Editing an antibody against a LuxR-related regulator

The target was a LuxR C-terminal-related transcriptional regulator from Dyadobacter, possibly a single domain of it.

Target sequence: MHLTKFPSFHSNAVIDGFSCLKPREWKILVLIVNDFTNSEIMNALNLKRRTILNLRNSIGDKLGLKDEHTLAIFASANRDVILFRYNLYRAKSGNQAIVLP

Starting antibody Fv, with its heavy chain (HC) and light chain (LC) each numbered sequentially: VH: EVQLQESGPSLVKPSQTLSLTCSVTGDSVSARSWSWIRKFPGNKLEYMGYINRIDYINYHPSLKSRISITRDTSKNQHYLQLSSVTTEDTATYYCANKGLEYWGEGTLVTVSA VL: DIVLTQSPATLSVTPGDSVSLSCRASQSVTGYLHWYQQKSHESPRLLIKYASYLQSGIPSRFSGSGSGTDFTLSINSVETEDFGMYFCQQSDTTPDTFGGGTKLEIK

All structures and effects described here are predictions from a structural model, and none was verified by experiment.

The first mutant made three LC edits: T to S at position 30, G to S at 31 and T to S at 94. It was predicted to destabilize the complex. LC S31 gained a hydrogen bond to target H69, but S30 loosened the packing on target L53, and S94 lost the packing on T37 and a side-chain bond to S39. Those losses may have outweighed the gain.

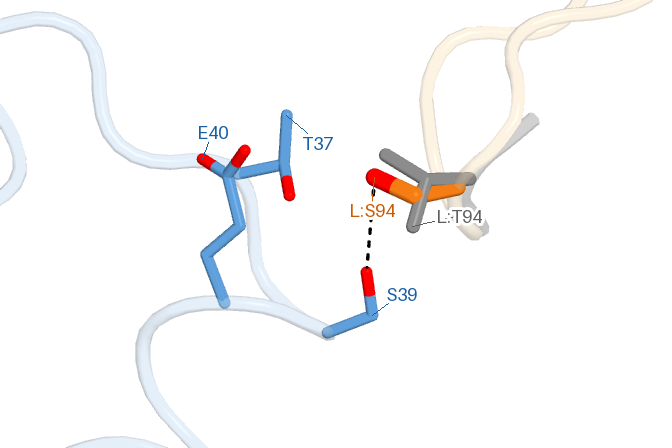
LC T94S near target T37, S39 and E40, with the old side chain gray, the new one orange and target residues blue. Dashes in these pictures mark polar contacts in a single prediction; the text goes by what most predictions agree on, which may be fewer bonds.

Pairing K to R at HC position 98 with T to S at LC position 94 was predicted to be neutral, so the start remained the running best. Either basic side chain packed against target D35. LC S94 kept its backbone bond to target S39, and this time its hydroxyl reached T37 and E40.

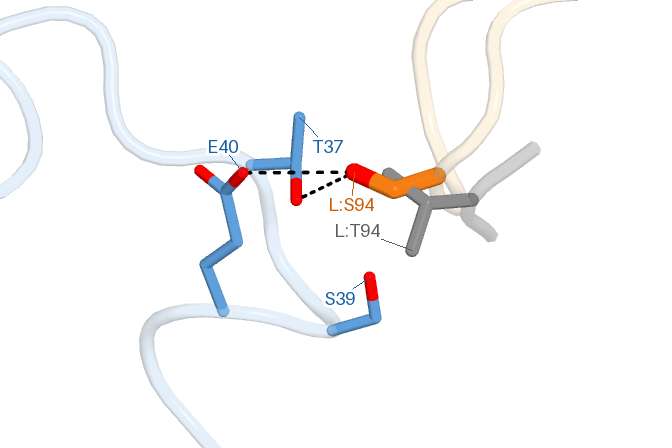
LC T94S beside target T37, S39 and E40.

N to Y at HC position 52, with T to D at LC position 30 and D to K at LC 92, was predicted to be strongly deleterious. No reliable pose emerged. HC N52 had bonded to the backbone of target N34, and LC D92 had bonded to N38 and formed a salt bridge with R49. Lysine would plausibly repel that arginine.

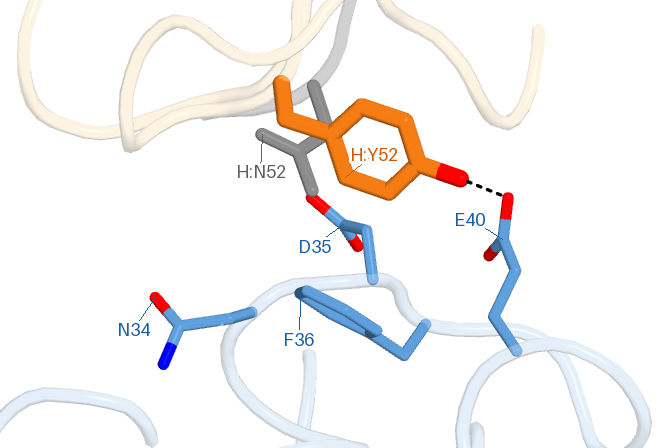
HC N52Y with target N34, D35, F36 and E40.

The next mutant, R to N at HC position 53 and T to R at LC position 30, was predicted to destabilize the complex severely. The model could not place it with confidence. HC R53 had formed a salt bridge with target D35, while LC T30 had rested on hydrophobic L53, a possibly awkward site for a long, charged side chain.

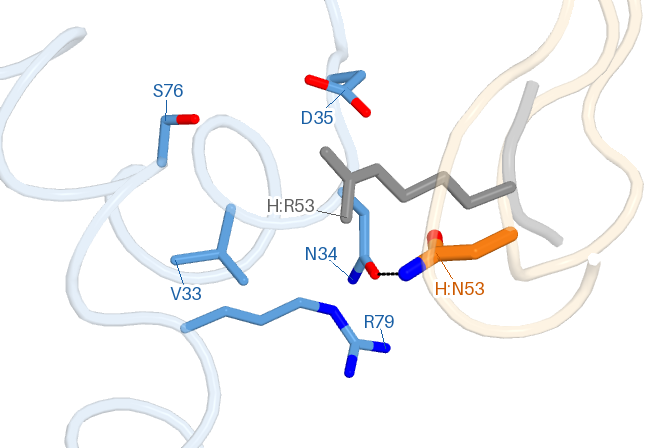
HC R53N near target N34, D35 and R79.

S to D at HC position 33, T to L at LC position 30 and Y to I at LC 53 were together predicted to be deleterious. HC D33 replaced a hydrogen bond to target D35 with a like-charge pairing, a likely cost. LC L30 packed on target R49 and L53, but LC I53 gave up the tyrosine's bonds to D67 and T70.

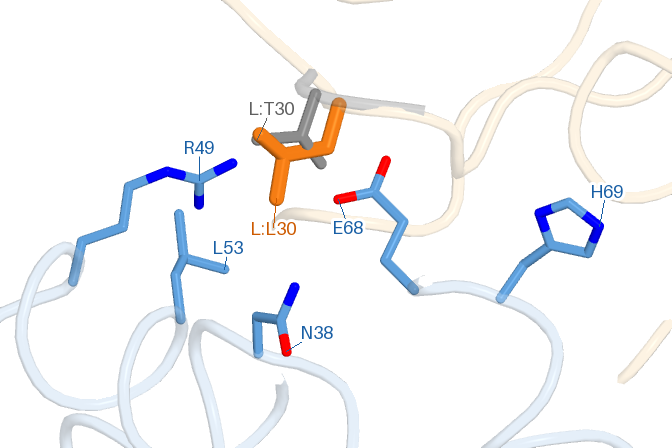
LC T30L among target R49, L53 and E68.

Combining S to T at HC position 33 with Y to N at LC position 50 and D to G at LC 92 was predicted to be highly deleterious. The pose was too uncertain to read. The edits removed a ring that had covered target H69, A72 and I73, along with the charge that had paired with R49.

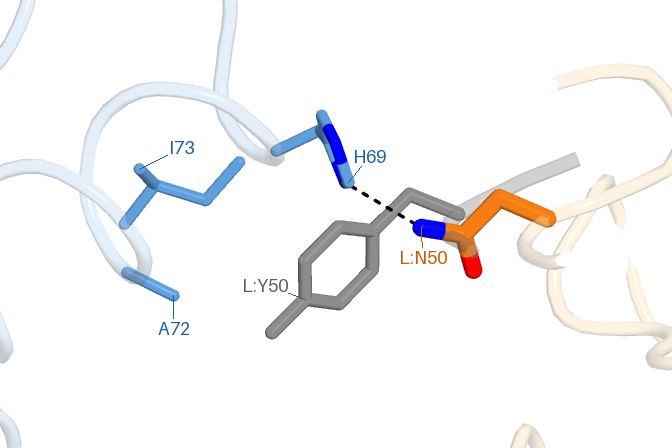
LC Y50N beside target H69, A72 and I73.

N to D at HC position 52 plus D to K at LC position 92 was predicted to destabilize the complex greatly. Again there was no dependable pose. Each edit plausibly brought like charges together, HC D52 near target D35 and LC K92 near target R49.

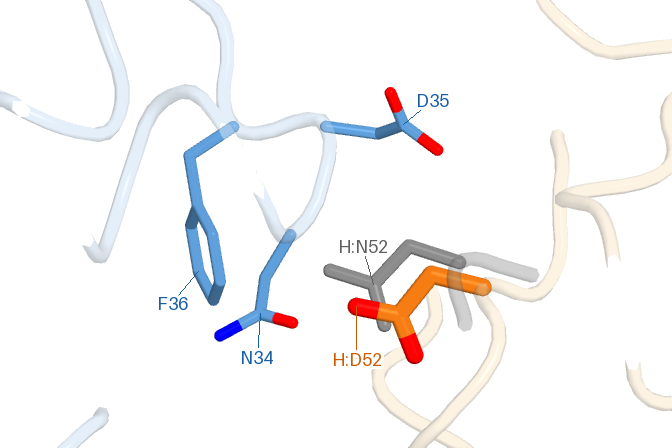
HC N52D laid onto the earlier design's pose, with target N34, D35 and F36.

Three LC edits, Y to F at position 32, Y to V at 53 and T to S at 94, were predicted to stabilize the complex. This mutant became the running best. LC F32 packed on target R56 instead of hydrogen bonding to it, V53 only grazed I73, and S94 bonded to T37, E40 and the S39 backbone. The same serine contacts had appeared in a neutral mutant, so they did not readily explain the gain. Both tyrosines' hydrogen bonds seemed dispensable.

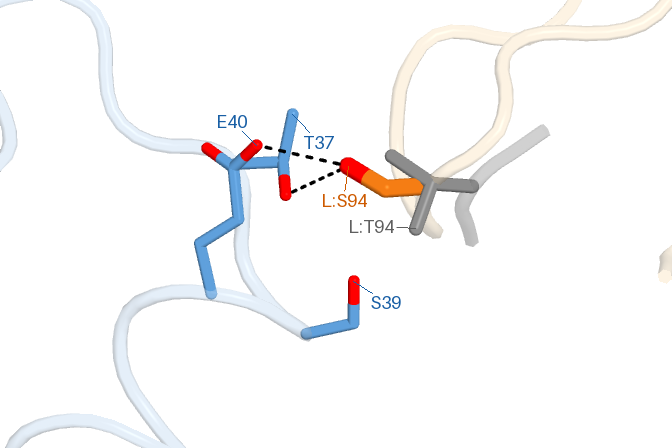
LC T94S with target T37, S39 and E40.

On that background, R to K at HC position 53, G to L at LC position 31 and Y to H at LC 50 were predicted to be deleterious. HC K53 kept the salt bridge to target D35 and stayed near the like-charged R79, while LC L31 merely brushed E68. LC H50 bonded to target H69 but no longer covered A72 and I73, perhaps the costliest change.

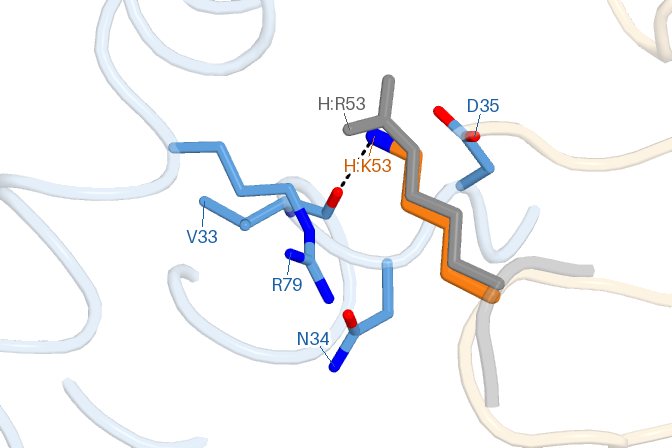
HC R53K near target V33, D35 and R79.

Y to F at HC position 56 with G to E at LC position 31 was predicted to be beneficial, and both edits entered the running best. HC F56 packed on target F36, E40 and P101 as tyrosine had, suggesting that the ring was what counted. LC E31 packed on target H69 and bonded to its side chain and backbone, where glycine had made no lasting contact. That may have outweighed its closeness to acidic D67.

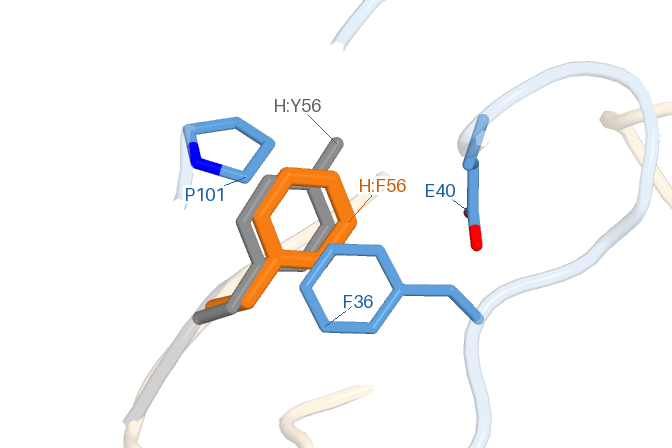
HC Y56F against target F36, E40 and P101.

Next came R to Q at HC position 53, N to S at HC 58 and E to S at LC position 31, which were predicted to stabilize the complex further. All three were carried forward. HC Q53 bonded to target D35 and packed on N34 and R79, without arginine's positive charge. LC S31 kept a bond to target H69 without placing an acid near D67, and HC S58 still bonded to E40. Relief of two charge repulsions was a plausible explanation.

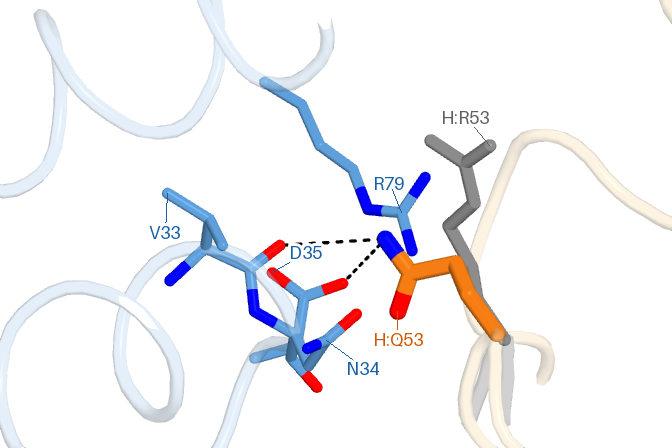
HC R53Q beside target N34, D35 and R79.

A mutant with S to P at HC position 28, T to S at LC position 30 and Q to H at LC 55 was predicted to be neutral, and was not kept. HC 28 and LC 55 had no persistent target contact before or after. LC S30 lost threonine's packing on target L53 and E68, while other LC contacts shuffled, with little net effect.

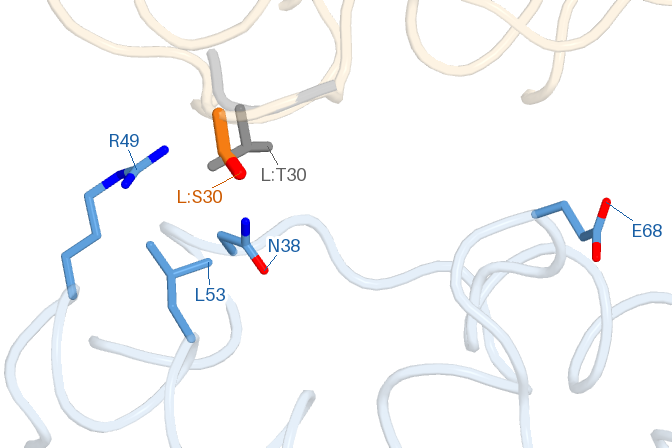
LC T30S near target R49, L53 and E68.

R to F at HC position 32 with T to F at LC position 30 was predicted to destabilize the complex. Neither residue at HC 32 engaged the target steadily. LC F30 packed on target R49 and L53, but both it and LC F32 lost contact with E68, hinting that the ring was too bulky here.

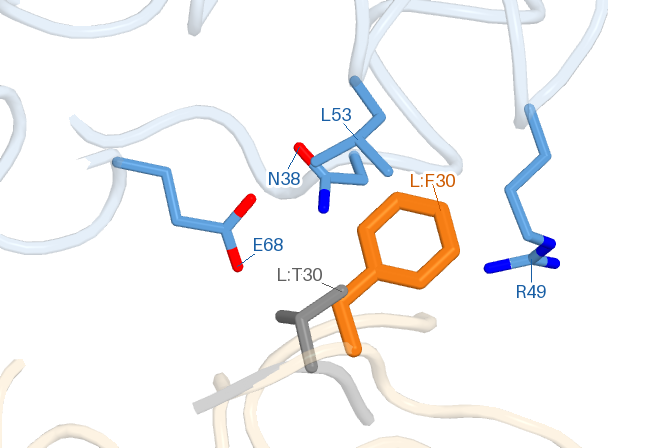
LC T30F among target R49, L53 and E68.

For Q to A at HC position 53 with D to I at LC position 96, the predicted effect was neutral, leaving the running best unchanged. HC A53 lost the bond to target D35, but LC I96 packed on T37 and HC Y50 reached the D35 backbone. Either the glutamine mattered little or the new contacts compensated.

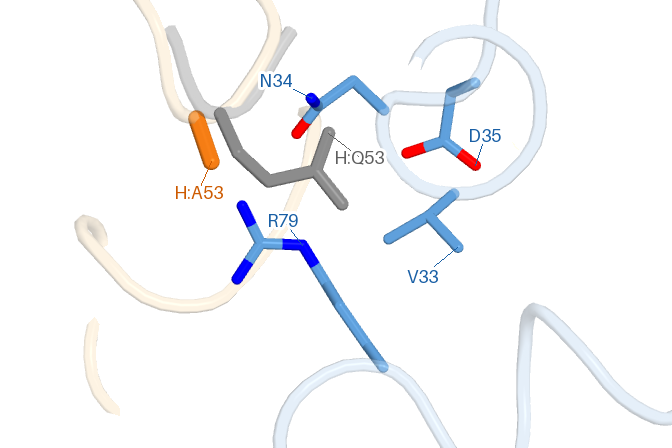
HC Q53A with target N34, D35 and R79.

Two HC edits, N to V at position 52 and F to M at 56, were predicted to be deleterious. HC V52 packed on target F36 but could not bond to the N34 backbone, and M56 traded the ring's broad packing for a glancing touch on L100. The pose shifted, and HC S33 and Q53 lost their bonds to target D35, suggesting that the original pair helped hold the HC in place.

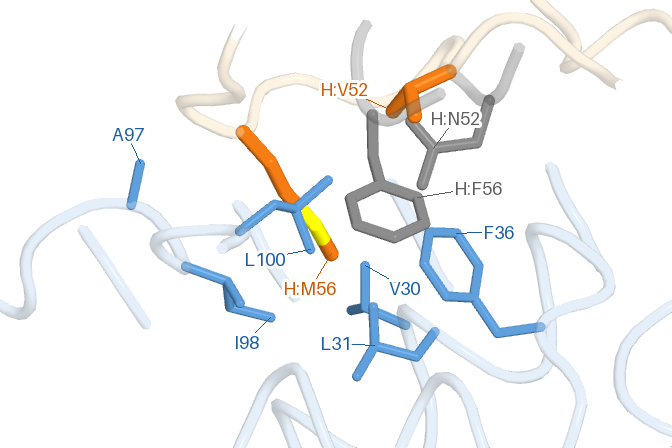
HC F56M and N52V near target F36 and L100, with the old binder laid onto the new pose.

Changing S to Y at LC position 28, V to I at LC 29 and S to D at LC 94 was predicted to destabilize the complex. The first two left their contacts with target R49 as they were. LC D94 kept bonds to target T37 and S39, but faced E40 with a like charge where serine had made a hydrogen bond, the likeliest cost.

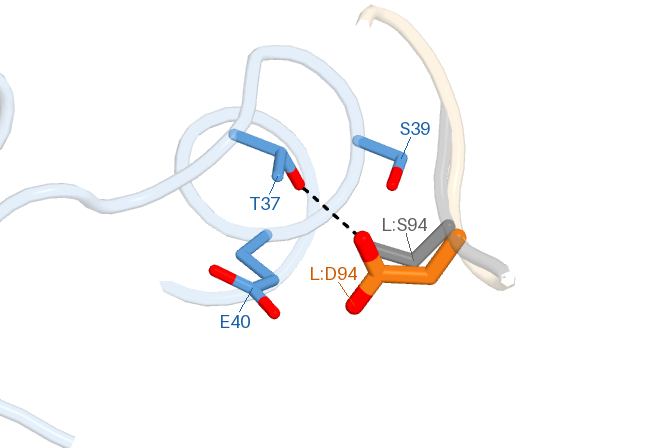
LC S94D beside target T37, S39 and E40.

S to P at HC position 33, with F to D at LC position 32 and Y to Q at LC 50, was predicted to be deleterious. HC P33 lost the bond to target D35, LC D32 lost the ring's packing on R56, E68 and A72, and LC Q50 no longer touched H69. The pose moved, and any of these losses could have contributed.

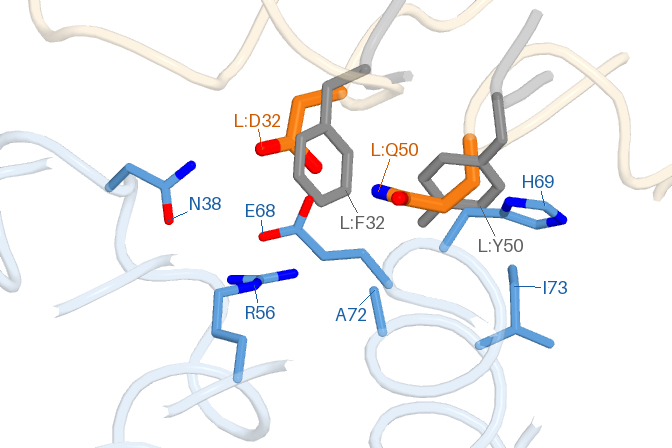
LC Y50Q and F32D near target R56, E68, H69, A72 and I73.

The best design overall was the running best that acquired HC Q53. It carried Q53, F56 and S58 on the HC and S31, F32, V53 and S94 on the LC. It had a confidently modelled interface and was predicted to stabilize the complex greatly relative to the start.

Its sequence was: VH: EVQLQESGPSLVKPSQTLSLTCSVTGDSVSARSWSWIRKFPGNKLEYMGYINQIDFISYHPSLKSRISITRDTSKNQHYLQLSSVTTEDTATYYCANKGLEYWGEGTLVTVSA VL: DIVLTQSPATLSVTPGDSVSLSCRASQSVTSFLHWYQQKSHESPRLLIKYASVLQSGIPSRFSGSGSGTDFTLSINSVETEDFGMYFCQQSDTSPDTFGGGTKLEIK

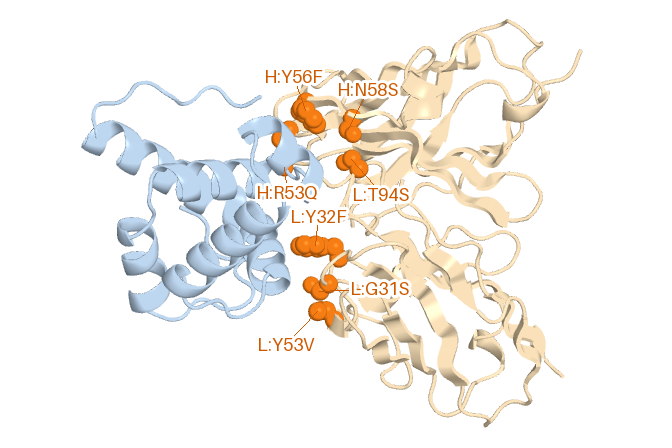
The whole final complex, with the target pale blue, the binder pale orange and side chains that differ from the start as orange spheres.

Because edits always came in groups, the preferences at single positions remained inferences. The predictions favored uncharged hydrogen-bonding side chains along target N34 to E40: serine at HC 33, HC 58 and LC 94, asparagine at HC 52 and, less strictly, glutamine at HC 53. They favored aromatic rings at HC 56 over target F36 and P101, at LC 32 against R56, and at LC 50 across H69, A72 and I73. They also favored aspartate at LC 92 opposite target R49, a hydrogen-bond partner for H69 at LC 31, and a small residue such as threonine at LC 30. The changes to avoid, on these predictions, were adding acids beside target D35 or E40, giving up the LC 92 aspartate, putting bulk or charge at LC 30, and replacing those three rings with smaller or more flexible side chains.